Biochemist: A lone tyrosine sits at the edge of a leucine-rich patch on this lysozyme from Betaproteobacteria, the target of a 70-residue minibinder.

Target: MNSPRLVSGALTLTAAALVGLALHEGYIERARPPVPGDVPTKGFGTTRNADGSPVKLADATTPPRALVDLLRDATASEKAIKRCAPVPMYPHEFSAFVSLAYNVGAGAVCASSIPDKLAAGRYDAACRTILDFDKFRDCTKPKIRNARTGKLECPLIPLRGLTVRRQAEYKMCMGED

Starting binder: MDITPIEVLKEMLKQFKKMAKKNKGKVSKKQRKNAAKFLKAFKKSIDEDEEFKKFFDEYEDDLEEILSLD

Predicted complex (target, then binder):
Amino acid sequence: MNSPRLVSGALTLTAAALVGLALHEGYIERARPPVPGDVPTKGFGTTRNADGSPVKLADATTPPRALVDLLRDATASEKAIKRCAPVPMYPHEFSAFVSLAYNVGAGAVCASSIPDKLAAGRYDAACRTILDFDKFRDCTKPKIRNARTGKLECPLIPLRGLTVRRQAEYKMCMGED
Amino acid sequence: MDITPIEVLKEMLKQFKKMAKKNKGKVSKKQRKNAAKFLKAFKKSIDEDEEFKKFFDEYEDDLEEILSLD
């Protein structure tokens, strides 16, 4: 049944995992925020051009370019996870964390408790942490004080679309499905 | 990563065929419809790229089946 876990540096996304990313994101021909107040995205969730500049509102793309951008963005997410979580994983665990990083940004995943949990061998807990990434900073609402930093920040608001996606990524992480 | 755009398209088609058979239902309907729109837009715009044109010509029957379910 079980192949051993391999260190993340030995893993890479499959074509099936890349299609999964594309299906979660959907294809957008002209850049728009996925929700009000978010950054503009185009293609399969691309927020930055190849030169690193941010995608701008109404920027256009094409199907071939969107596939190229998908591969570039997924590669960046893959590399970031390998860097911050250089630990043994199953391919389905690796794919789940890269999928999360693709959607919410590798910086957020790498700054979370996920790398420490993985380094401690707490894989189920790391997978469960995926479920916590179901909120969006909504700057259309009054700011609230962060108890830890004392600074005012936009509130984190749950989004049903994120919750559904996180549940799918959690199941993938656990090897379900 | 060594995966090419053509390999992603081939896998996308494979997964859409599975969804069409297993889940003609509501959960996969949105994803299938969006993917069908993407593939349709792609097919219309590929005349200038021989590799993509060859892909769509080679899989014409499968694509017609998927697009007709929309």

Structural biologist: All the structures and outcomes here are computed, so real binding may differ.

Biochemist: The first step is L9D with A41S. Is binding diminished?

Structural biologist: Yes, greatly, in the prediction. Binder L9 rests on target L67 and A41 grazes target P63, but the variant has no reliable pose. Putting a charge against leucine may be costly.

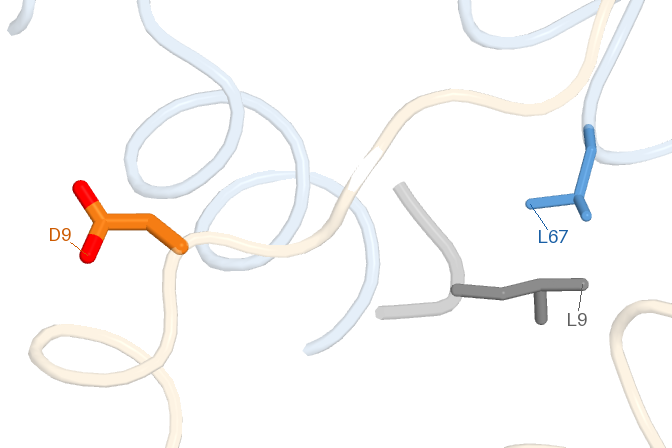
L9D overlaid on the earlier pose near target L67, with the old side chain gray, the new orange and target residues blue. The close-ups each come from a single predicted structure, whose polar contacts are dashed; some don't hold up in repeat predictions, and the text doesn't count them.

Biochemist: After L9N, E11P, F16I and F42R, how well does it bind?

Structural biologist: Far less well, by prediction. The original residues cover both target helices, including V19, L23 and L67; now no convincing complex forms. Proline may disrupt the binder's first helix.

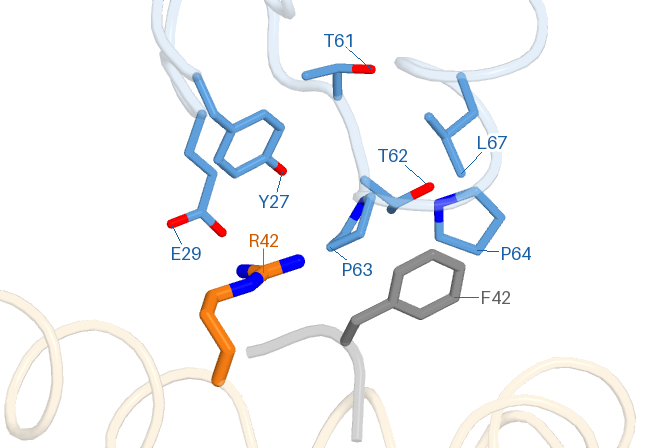
F42R overlaid on the earlier pose near target P63, P64 and L67.

Biochemist: Do M1V and I3S hurt?

Structural biologist: No, predicted binding is essentially unchanged. The binder's tip loses packing on target L13, T14 and L71 but gains hydrogen bonds to T12, E78 and A15, perhaps an even trade. The start remains the current lead.

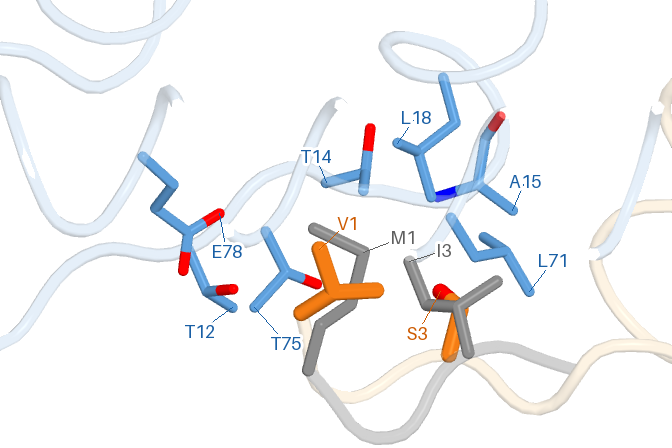
M1V and I3S near target T12, A15 and E78.

Biochemist: Tell me what Q31R with F38L does to affinity.

Structural biologist: It leaves modelled affinity about level. Binder R31 has no lasting contact, while the smaller L38 keeps target Y27 and F44 but gives up P63 and L67. Neither mutation is kept.

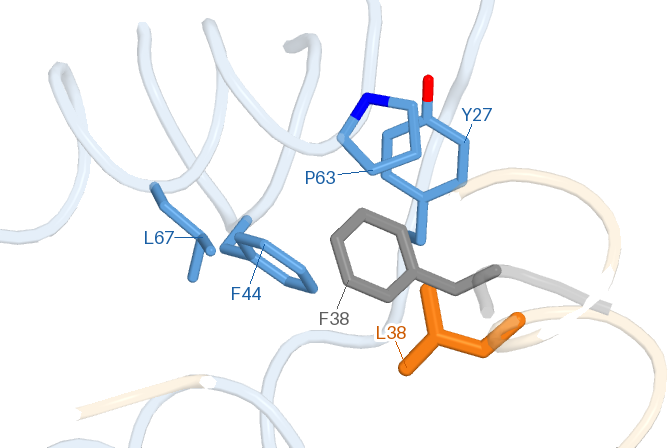
F38L near target Y27, F44, P63 and L67.

Biochemist: Which way does binding move with I3V, F16W, F42R and S45Q?

Structural biologist: Sharply downward, as computed. Binder V3 loses target L71, and R42 only grazes P63, where phenylalanine covers P63, P64 and L67. Arginine probably suits that nonpolar surface poorly. Binder W16 retains target L23, and Q45 gains P64.

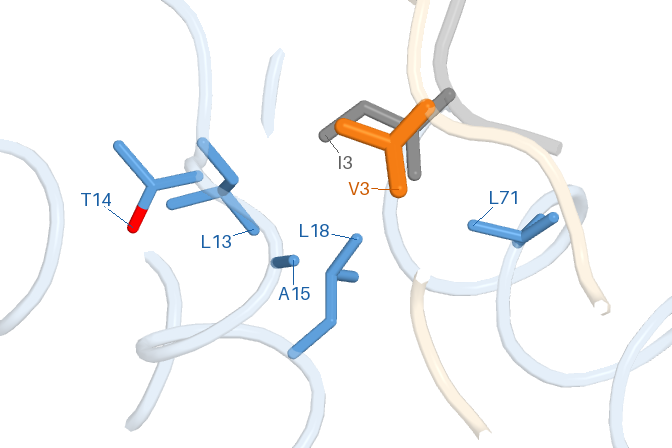
I3V near target A15, L18 and L71.

Biochemist: Consider F38Y with F52I. Do they raise, lower or preserve binding?

Structural biologist: They lower predicted binding. Binder I52 still meets target P64, but Y38 keeps only P63, losing Y27, F44 and L67. Its hydroxyl may be awkward to bury there.

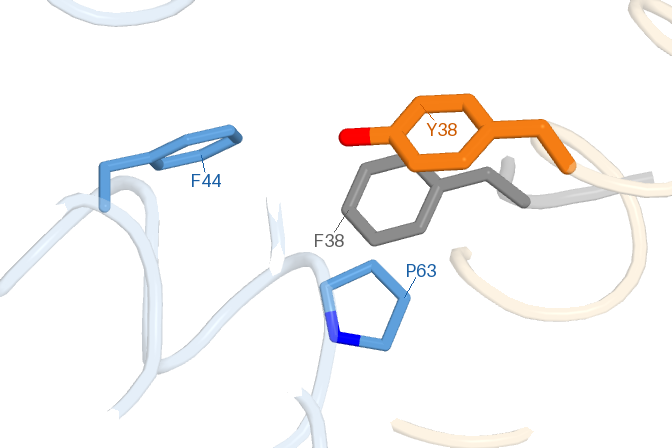
F38Y near target F44 and P63, with the old binder overlaid on the new pose.

Biochemist: Is binding diminished with V8L, L9H, E11Q and Q31N?

Structural biologist: Yes, it is expected to weaken. Binder L8 settles onto target L18 and L71, N31 reaches L23, and H9 keeps L67. However, binder Q11 loses target A16 and V19, and binder I3 loses T14 and L18, possibly outweighing those gains.

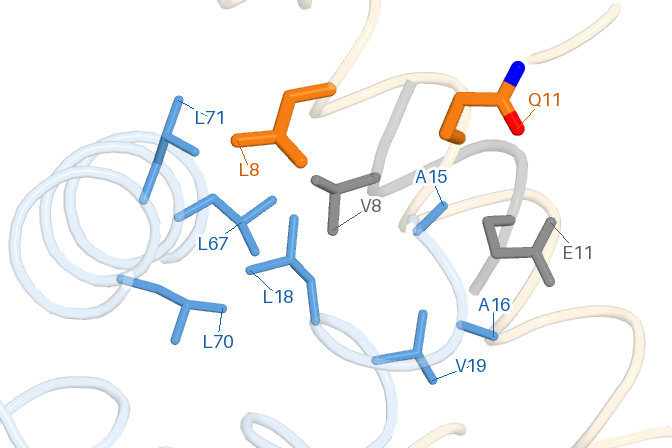
V8L and E11Q near target A15, L18, V19 and L71.

Biochemist: How well does it bind after L9Y, Q31R, F38W and F42Y?

Structural biologist: Less well, the prediction says. Binder W38 and Y42 both lose target L67, Y9 only brushes it, and R31 holds nothing. The bulkier rings may fit poorly together around that leucine.

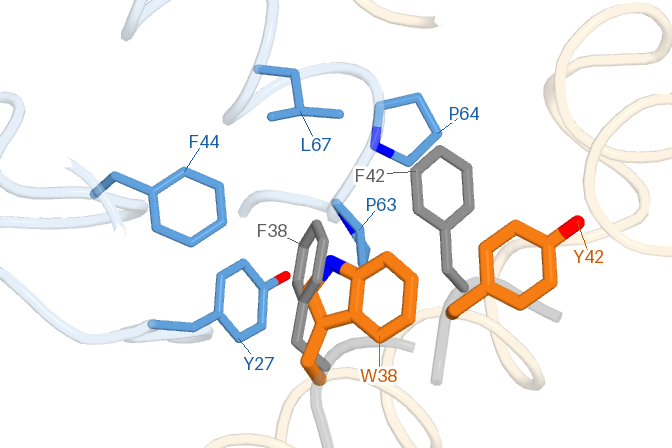
F38W and F42Y near target Y27, P63 and L67.

Biochemist: Does F42Y with F52W hurt?

Structural biologist: No, computed binding hardly changes. Binder Y42 keeps target P63 and P64 but loses L67, and W52 leaves P64. A new salt bridge from binder K26 to target D177 may compensate. The start still leads.

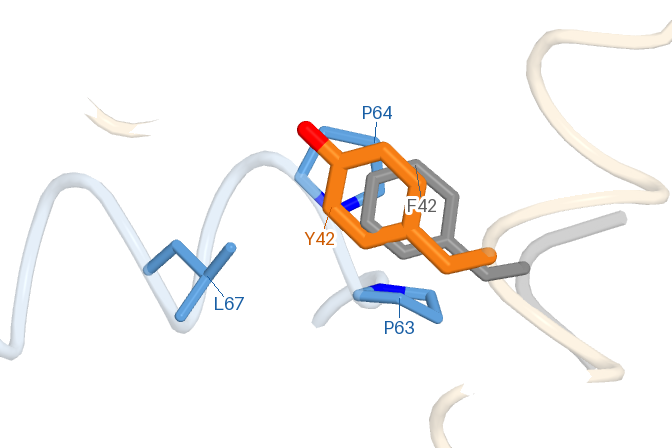
F42Y near target P63, P64 and L67.

Biochemist: What do Q31L and F52Y do to affinity?

Structural biologist: They raise predicted affinity, making this the current lead. Binder L31 lies against target L23 and H24, which glutamine only skims, and Y52 keeps P64. Binder M12 and A35 also reach target L23. Better nonpolar cover there is a plausible reason, though neither mutation is tested alone.

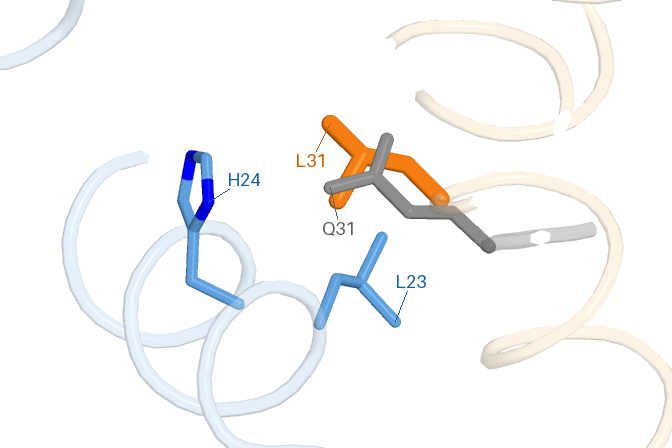
Q31L beside target L23 and H24.

Biochemist: From there, which way does binding move with V8K and E11Y?

Structural biologist: Steeply downward in the prediction, with no dependable pose. In the current lead, V8 touches target L67 and E11 lies along target A15, A16 and V19. Lysine may bring charge into a greasy seam.

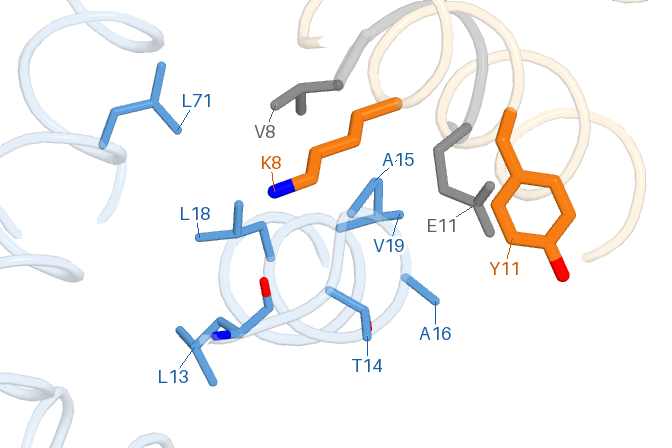
V8K and E11Y overlaid on the earlier pose near target A15, V19 and L71.

Biochemist: Consider I3K with L9W. Is binding raised, lowered or preserved?

Structural biologist: Greatly lowered, as modelled. Binder W9 retains target L67, but K3 abandons isoleucine's contacts with T14, A15, L18 and L71. Unlike the earlier serine, it gains no hydrogen bond in return.

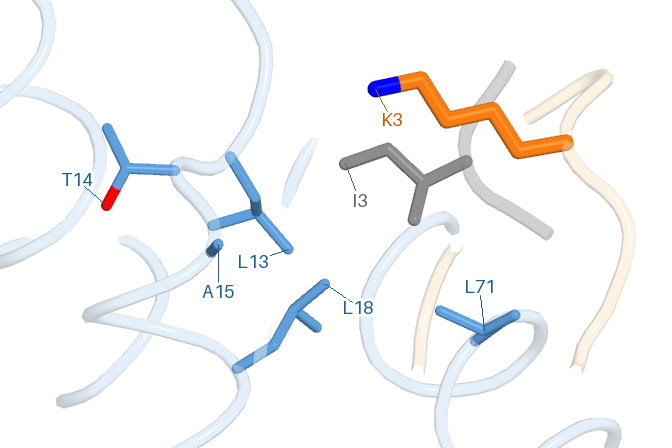
I3K near target T14, A15, L18 and L71.

Biochemist: Is binding diminished with L31K and A35S?

Structural biologist: No, it is predicted to hold. Both positions loosen from target L23, while binder F16 gains it and M12 shifts to target F44 and L67. So leucine at 31 seems dispensable, though the current lead stays.

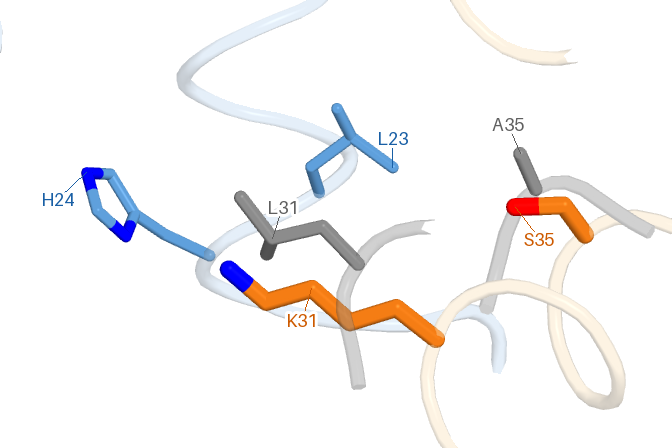
L31K and A35S near target L23 and H24.

Biochemist: After I66T and D70L, how well does it bind?

Structural biologist: Better, by prediction, and both carry forward. Neither position has a stable target contact before or after. Binder M12 moves from target L23 to F44 and L67, and F16 gains L23, but the previous step shows those shifts too. The contacts don't explain this gain.

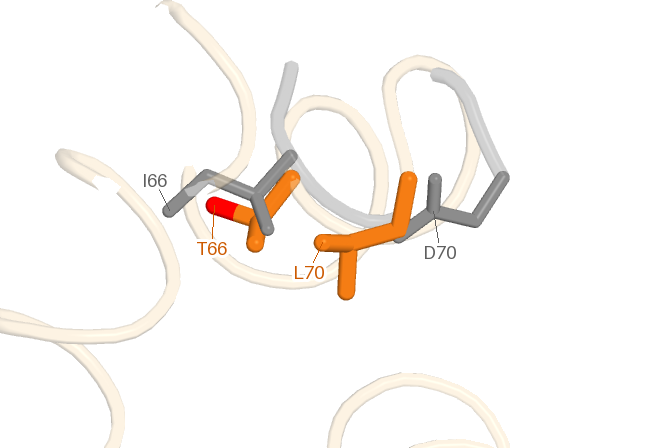
I66T and D70L, with no target residue close enough to draw.

Biochemist: Do L9F, E11W, Q15N and S45A hurt?

Structural biologist: No, expected binding is about the same. Binder F9 still grazes target L67, W11 trades A16 and V19 for L18, N15 keeps V19, and A45 settles on P63. Meanwhile binder I3 loses target T14 and A15. None is kept.

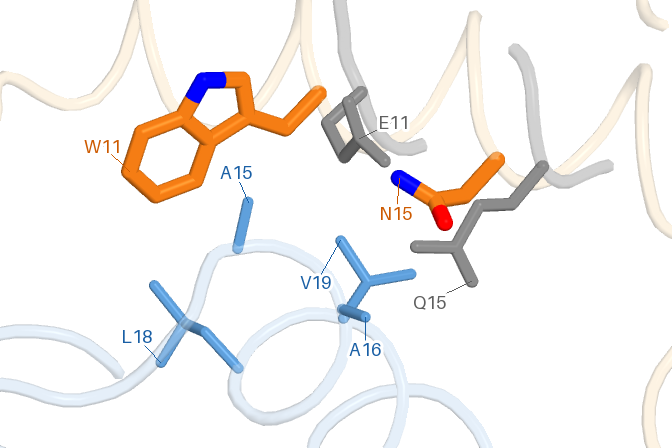
E11W and Q15N near target A15, A16, L18 and V19.

Biochemist: Which way does binding move with I6L, F42M, D57G and L63I?

Structural biologist: Upward, as computed, so all four are kept. Binder M42 spans target P63 and P64, where phenylalanine by now meets only P63, and binder A41 gains P63. Flexible methionine may follow the prolines better, but the other three mutations, though lacking steady target contacts, could contribute.

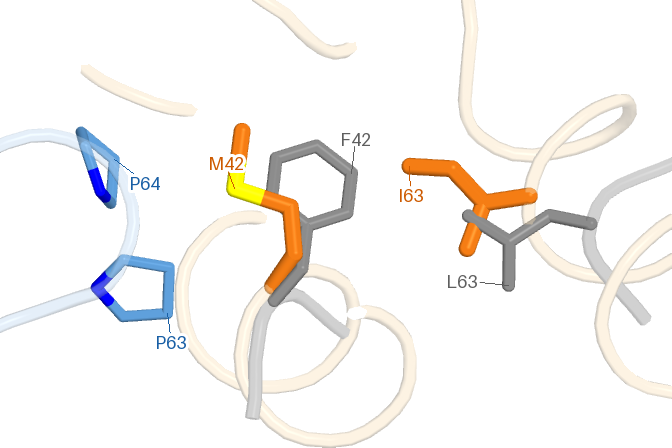
F42M and L63I on the binder, with target P63 and P64.

Biochemist: Which design is best overall?

Structural biologist: That one, carrying I6L, Q31L, F42M, F52Y, D57G, L63I, I66T and D70L. It is predicted to bind far better than the start, with a confidently modelled interface.

Final binder: MDITPLEVLKEMLKQFKKMAKKNKGKVSKKLRKNAAKFLKAMKKSIDEDEEYKKFFGEYEDDIEETLSLL

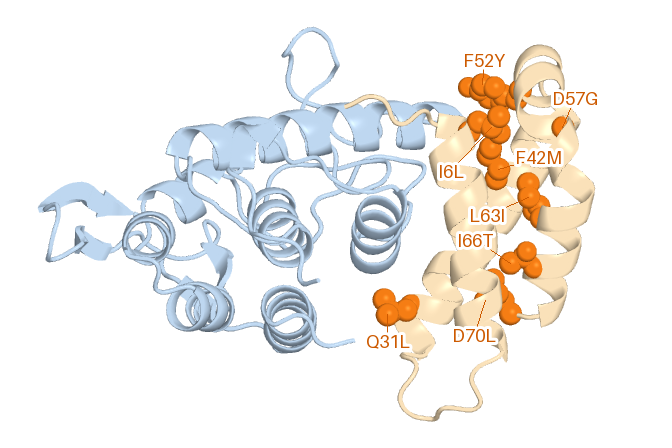
The final complex, with the target pale blue, the binder pale orange and side chains changed from the start as orange spheres.

Biochemist: So what does this target want from a binder?

Structural biologist: The predictions favor broad nonpolar cover. Binder M1 and I3 sit around target L18; binder P5, V8 and M12 cover target L67; and binder F16, M19 and L31 surround target L23. Position 38 suits phenylalanine or leucine against target Y27 and F44, while methionine at 42 and tyrosine at 52 suit the region of target P63 and P64. Polar residues add hydrogen bonds, from binder N34 and K37 to the target backbone and from Y52 to target T62.

They disfavor designs with charge at binder positions 3, 8, 9 or 42, proline at 11, or rings bulkier than phenylalanine at 9 or 38. Those warnings all come from combined mutations, so each is a tendency rather than a rule.